# Side-chain changes in a minibinder against a Mub B2-like domain

The target is the Mub B2-like domain-containing protein of Lacticaseibacillus thailandensis.

Target sequence: MTLTVYYYPATITVNPQTPAGDDPSQVGPQGPGTPVDPDDPDGPKYPAGVDTASLNRTATETVRFINGDTGATVAPSKTATITYHRTASVDVATGTVTYGAWETDNNTFAAVPAATKAGLTPD

Starting binder sequence: MKLRMEITVTIDDDDDDVTVVLRLDYDVDDDDGRPTLTLEMVPGRLLAPDSASTSDLPINVKVVIGGVVIVIVLRLRRRR

All structures here are modelled, and every effect on binding is a prediction drawn from them.

Trial 1. The binder bearing Glu6Ile + Val9Ile + Leu57Lys is predicted to underperform the starting design, which is retained. In the binder's first strand, Ile6 keeps the backbone hydrogen bond to target Arg64 but loses glutamate's salt bridge to it and the packing on Ile66. Binder Lys57 trades contact with the target's aromatic Tyr84 and Trp102 for a salt bridge to Glu103. That bridge and the new packing of Ile9 on target Glu61 apparently fail to compensate.

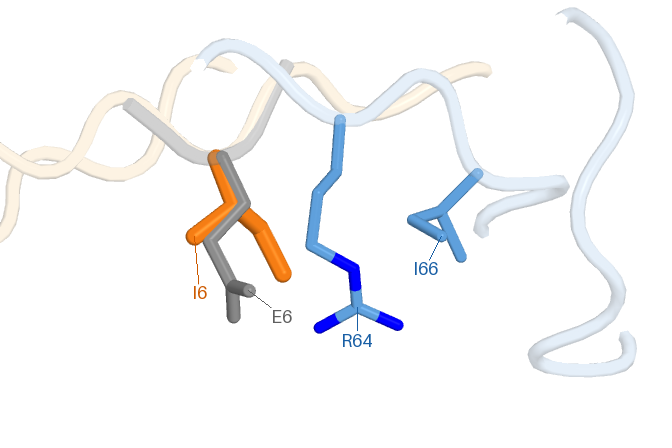
Glu6Ile beside target Arg64 and Ile66, with the old side chain gray, the new one orange and target residues blue. Throughout, dashed lines are the polar contacts of just the one model drawn; some don't hold up in repeat predictions, and the text doesn't count them.

Trial 2. The Met1Phe + Glu6Leu + Asn60Gln variant, set against the starting design, is a weaker predicted binder. Asn60, in the binder's fourth strand, hydrogen-bonds through its side chain to target Asn107 and Thr108; the longer glutamine preserves the backbone pairing but not these bonds. Leu6 cannot form the salt bridge to target Arg64, and Phe1 loses methionine's contact with Leu120. Any of these losses may contribute.

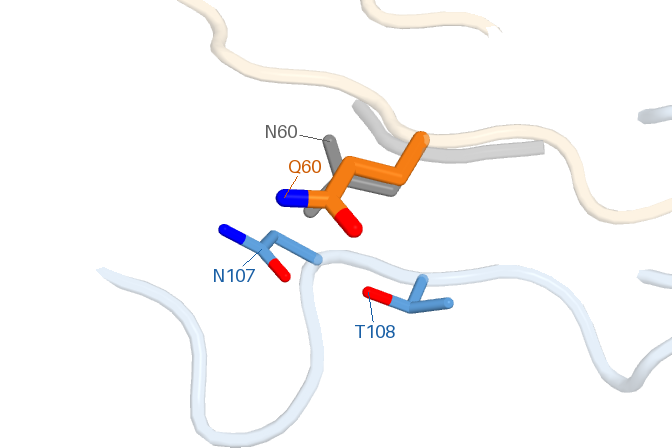
Asn60Gln with target Asn107 and Thr108.

Trial 3. According to the prediction, Glu6Gly + Ile7Val + Leu57Ile makes the binder worse at holding the target. Gly6 retains only its backbone bond to target Arg64, the shorter Val7 touches Val63 but no longer Glu61, and Ile57 keeps Tyr84 while losing Trp102. Glycine also favors strands poorly, which may add to the cost of the thinner packing.

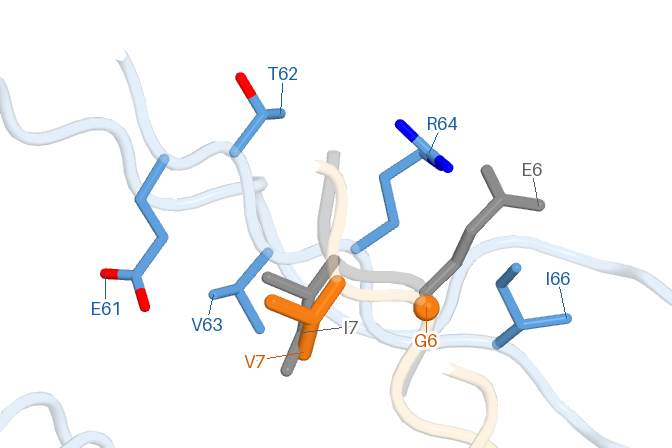
Glu6Gly + Ile7Val along target Glu61 to Arg64 and Ile66.

Trial 4. The binder bearing Arg4Phe + Glu6Leu + Thr10Ser is expected to perform like the starting design, which remains the best design so far. All three positions keep their backbone bonds to the target strand. Phe4 and Leu6 pack on target Ile66, and the ring also reaches Gly68. The salt bridge to target Arg64 thus seems dispensable here, perhaps because nonpolar packing replaces it.

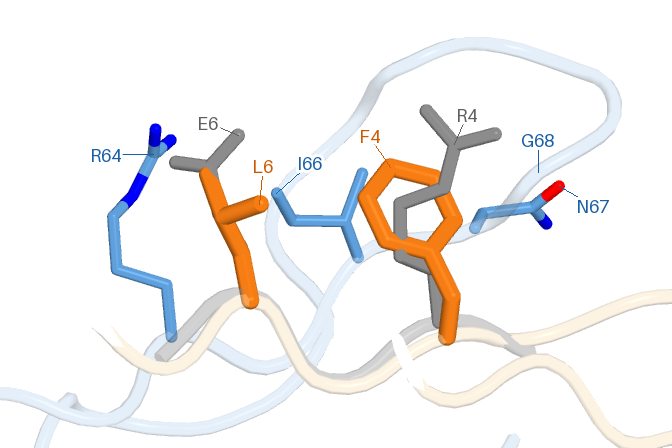
Arg4Phe + Glu6Leu near target Arg64, Ile66, Asn67 and Gly68.

Trial 5. The Ile11Val + Asp12Asn + Asp14Pro variant is a stronger predicted binder than the starting design and is carried forward. At the end of the binder's first strand, Val11 packs on target Arg57 and Ala59, where isoleucine made only glancing contact. In the following loop, Asn12 adds hydrogen bonds to target Arg57 and the Thr58 backbone, and Pro14 rests on Ala53 and Arg57. Asparagine can donate side-chain hydrogen bonds, unlike aspartate, and proline may stiffen the loop, but their shares of the gain cannot be separated.

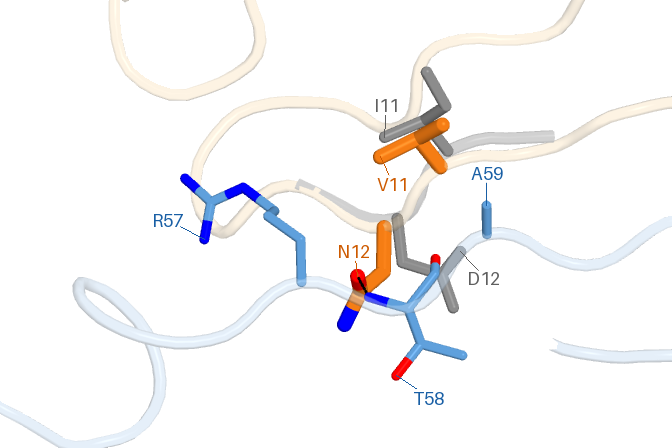
Asp12Asn + Ile11Val with target Arg57, Thr58 and Ala59.

Trial 6. In the prediction, Arg4Ala + Met5Lys + Val11Thr makes the binder far worse at holding the target than the best design so far. Met5 lies among target Val63, Phe65, Val112 and Ala114. Lysine gains a hydrogen bond to the Val112 backbone but loses packing on both valines, and its charge probably suits this nonpolar patch poorly. Thr11 loses contact with target Arg57, whereas Ala4 preserves the contacts with Ile66.

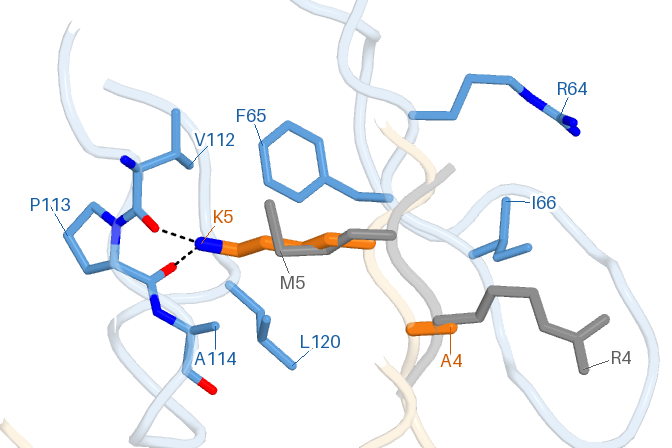
Met5Lys + Arg4Ala among target Phe65, Ile66, Val112 and Ala114.

Trial 7. The binder bearing Met1Ile + Lys2Glu + Gly67Tyr is predicted to fall far short of the best design so far. Its pose shifts, and Glu2 brings a negative charge near target Asp69, losing the backbone hydrogen bond to that residue and the packing on Gly68. Repulsion is a plausible cause. Ile1 only grazes the target, and Tyr67 makes no lasting contact, although replacing a loop glycine could strain the binder itself.

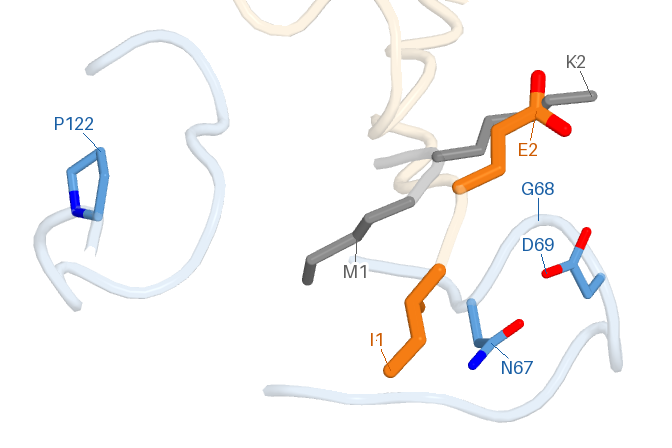
Lys2Glu + Met1Ile near target Asn67, Gly68 and Asp69.

Trial 8. The Glu6Val + Pro14Glu + Ser55Val variant, set against the best design so far, is a weaker binder in the model. Val6 gives up the salt bridge to target Arg64. Glu14 loses proline's packing on target Ala53 and Arg57 and forms no salt bridge in exchange, despite the nearby arginine. Binder position 55 has little contact before or after, so the other changes are the likelier causes.

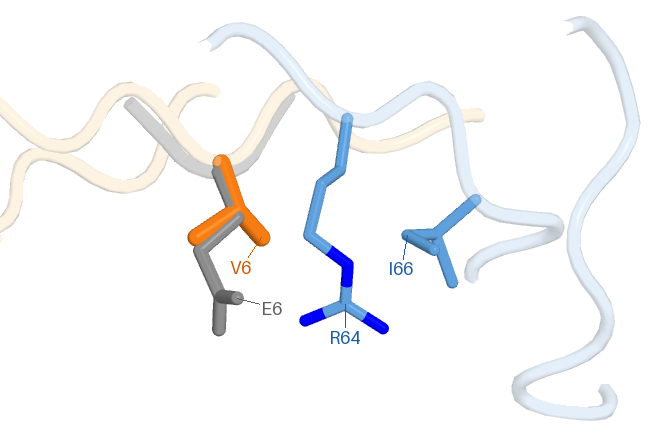
Glu6Val beside target Arg64 and Ile66.

Trial 9. According to the prediction, Leu3Met + Thr54Pro + Val63Pro makes the binder better at holding the target, and this variant becomes the best design so far. Where Leu3 touches target Thr116, the more flexible methionine reaches Asn67 and Val74. Pro54 gains packing on target Ala101, while Pro63, like valine, only brushes Val112. The prolines may also restrain the binder's backbone, though no single change can be credited.

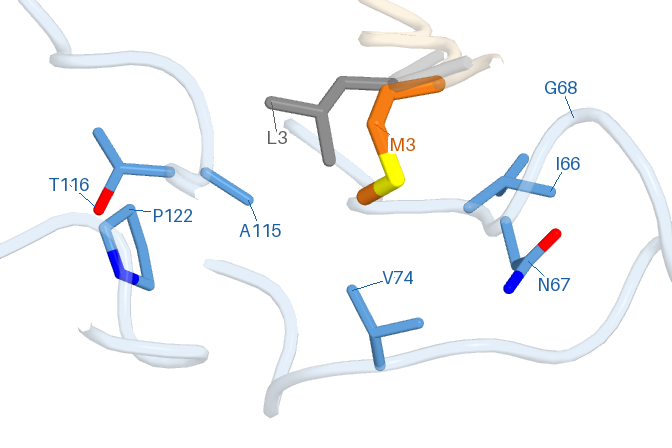
Leu3Met with target Asn67, Val74 and Thr116.

Trial 10. The binder bearing Glu6Trp + Pro14Glu + Pro58Trp is predicted to underperform the best design so far by a wide margin. It cannot be placed reliably on the target, so its contacts are unknown. The changes remove side chains that meet target Arg64, Ile66 and Ala53, and put a bulky ring where binder Pro58 bonds through its backbone to Tyr84. Crowding is a possible explanation.

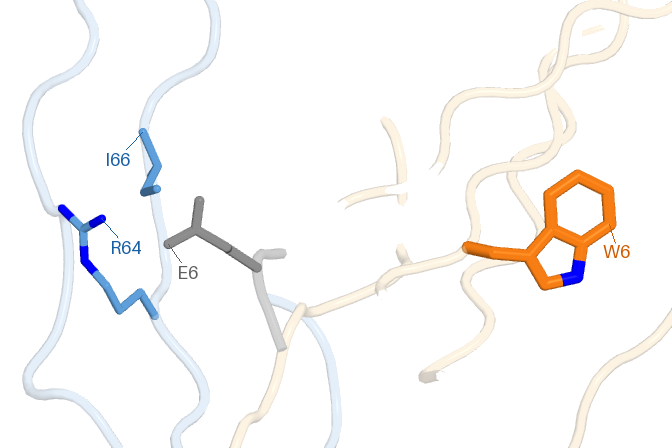
Glu6Trp near target Arg64 and Ile66, with the variant laid onto the earlier design's pose.

Trial 11. The Ser55Asp + Leu57Ile + Lys62Arg variant is predicted to be about equivalent to the best design so far and is not adopted. Binder Ile57 now matches leucine's packing on target Arg57, Tyr84 and Trp102, so either side chain appears to serve in this setting. Arg62 keeps lysine's contacts and adds a hydrogen bond to the target's Phe109 backbone, without evident benefit. Asp55 remains peripheral.

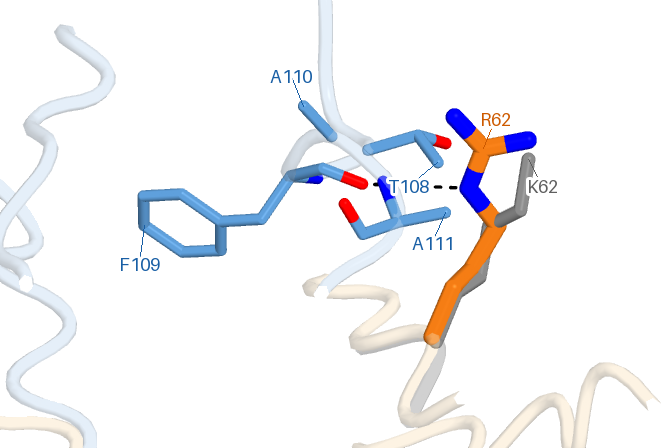
Lys62Arg beside target Thr108 to Ala111.

Trial 12. In the model, Val28Ala + Lys62Arg + Val64Ile makes the binder no better or worse at holding the target, and the best design so far stands. Arg62 again bonds to the target's Phe109 backbone. In the binder's fifth strand, Ile64 extends its packing to target Ala111 and Pro113, while in a loop Ala28 largely withdraws from Lys117. These effects may cancel, or each may be small.

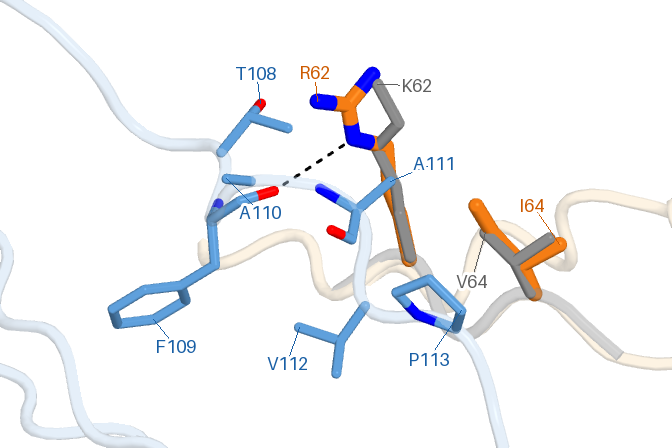
Lys62Arg + Val64Ile along target Thr108 to Pro113.

Trial 13. The binder bearing Val42Tyr + Ser55Asp + Val73Arg is expected to perform far below the best design so far. None of the new residues keeps steady contact with the target, yet the pose shifts, so their contacts do not explain the result. Since Ser55Asp is tolerated in trial 11, suspicion falls on the valines of the binder's third and sixth strands, which may support its fold.

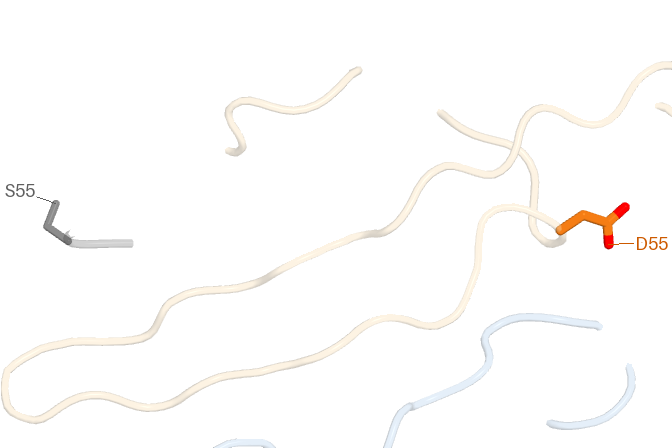
Ser55Asp, with the old binder laid onto the new pose and no target residue close enough to be drawn.

Trial 14. The Ile7Tyr + Val28Glu + Asn60Thr variant is a weaker predicted binder than the best design so far. Tyr7 keeps the packing on target Glu61 and Val63, and Glu28 adds contact with Thr116 and a hydrogen bond to the Lys117 backbone. Thr60, however, merely grazes target Thr108, losing asparagine's side-chain bonds and its backbone pairing with Asn107 and Phe109. This is the most apparent liability.

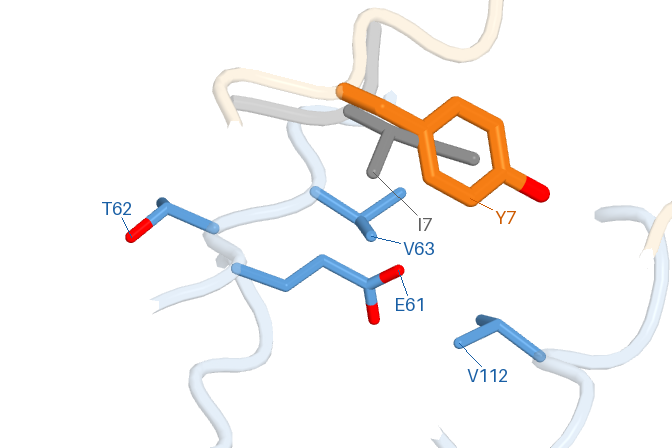
Ile7Tyr with target Glu61, Thr62, Val63 and Val112.

Trial 15. According to the prediction, Val11Thr + Lys62Ala + Pro63Gly leaves the binder far worse at holding the target. As in trial 6, Thr11 loses its packing on target Arg57, and the neighboring Asn12 and Pro14 also lose contacts, suggesting that a hydroxyl is a poor substitute for valine's methyl here. Ala62 no longer reaches target Thr108, and Gly63 may loosen the backbone where the binder pairs with Val112.

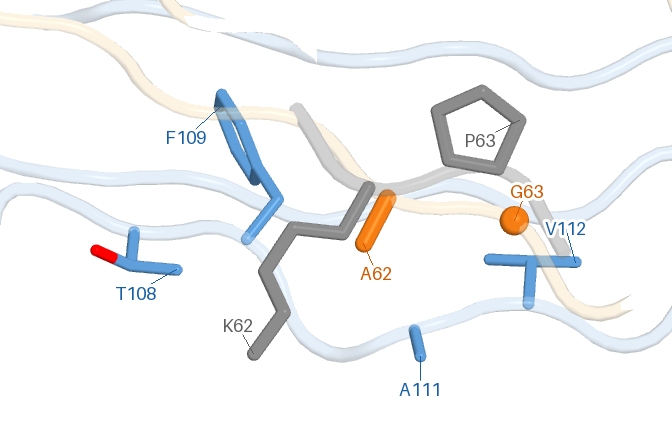
Lys62Ala + Pro63Gly near target Thr108, Phe109, Ala111 and Val112.

Trial 16. The binder bearing Thr8Ile + Pro58Leu + Asn60Asp is predicted to underperform the best design so far severely. Ile8 keeps its backbone bond to target Thr62, but the pose shifts and the binder's fourth strand is displaced. Leu58 meets target Pro113 instead of bonding to Tyr84, and Asp60 loses the hydrogen bonds to Asn107, Thr108 and Phe109. Asparagine's length and neutral amide may both matter, although the loss of proline could also drive the shift.

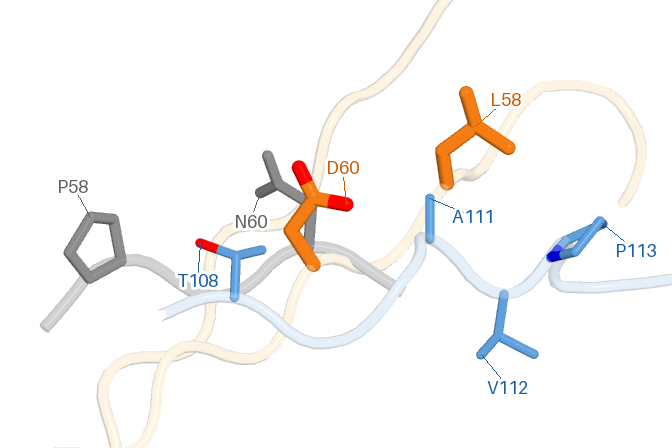
Asn60Asp + Pro58Leu near target Thr108 and Ala111 to Pro113, with the old binder laid onto the new pose.

Trial 17. The Val28Asp + Pro54Val + Asp56Glu variant, set against the best design so far, is computed to bind more weakly. Asp28 gains the same contacts as glutamate in trial 14, again without a salt bridge to target Lys117. In both cases binder Met3 leaves target Asn67 and Val74, which may offset the gain. Val54 also loses proline's contact with target Ala101, while Glu56 stays marginal.

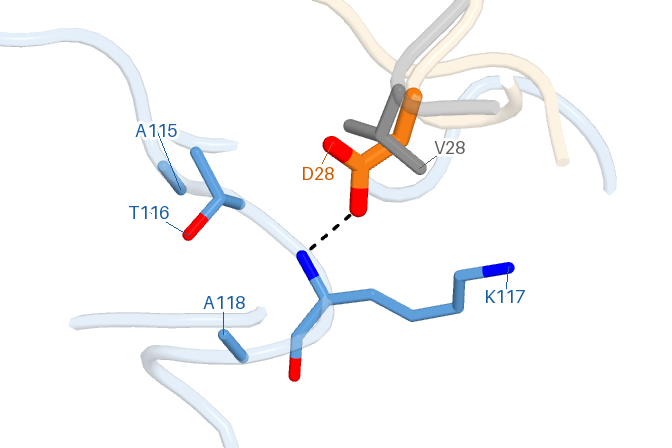
Val28Asp beside target Ala115 to Ala118.

Trial 18. In the prediction, Glu6Ile + Pro54Lys + Pro58Ala makes the binder far worse at holding the target. Ile6 keeps target Ile66 but loses the salt bridge to Arg64. The pose shifts, with Lys54 leaving target Ala101, Ala58 losing the bond to Tyr84, and binder Leu57 also parting from that ring. The prolines plausibly help to hold this segment in register.

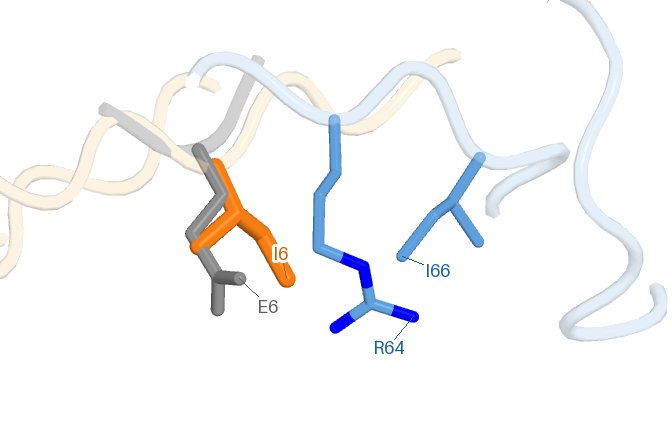
Glu6Ile with target Arg64 and Ile66.

The best design overall is that of trial 9, carrying Leu3Met + Ile11Val + Asp12Asn + Asp14Pro + Thr54Pro + Val63Pro. It is predicted to bind far better than the starting design, with a confidently modelled interface.

Final binder sequence: MKMRMEITVTVNDPDDDVTVVLRLDYDVDDDDGRPTLTLEMVPGRLLAPDSASPSDLPINVKPVIGGVVIVIVLRLRRRR

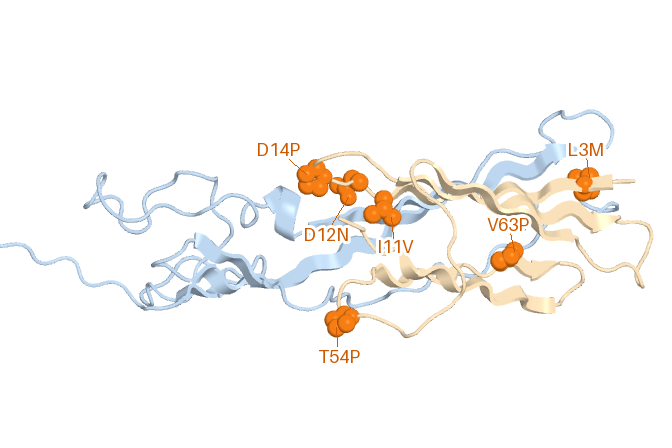
The final complex, with the target pale blue, the binder pale orange and side chains that differ from the start as orange spheres.

The predictions favor a binder that pairs its backbone with two stretches of the target: binder residues 2 to 12 with target Thr58 to Gly68, and binder residues 60 to 64 with target Asn107 to Ala114. Along the first, they favor Lys2 near target Asp69, Met3 against Asn67 and Val74, and nonpolar side chains at binder positions 5, 7 and 11. Binder Glu6 suits target Arg64, although leucine is tolerated alongside Phe4 and Ser10. Asn12 and Pro14 complete this edge near target Thr58 and Ala53.

Along the second stretch, the predictions favor binder Asn60 for its hydrogen bonds, lysine or arginine at 62, proline at 63, and valine or isoleucine at 64. Nearby, leucine or isoleucine at binder position 57 covers target Tyr84 and Trp102, flanked by Pro54 and Pro58.

The changes to avoid are acidic residues at binder positions 2, 14 and 28, lysine at 5 or 57, threonine at 11, replacement of Asn60 or the prolines, and large substitutions at Val42 and Val73. Because every trial combines several changes, these preferences remain inferences, firmest where a position is varied repeatedly.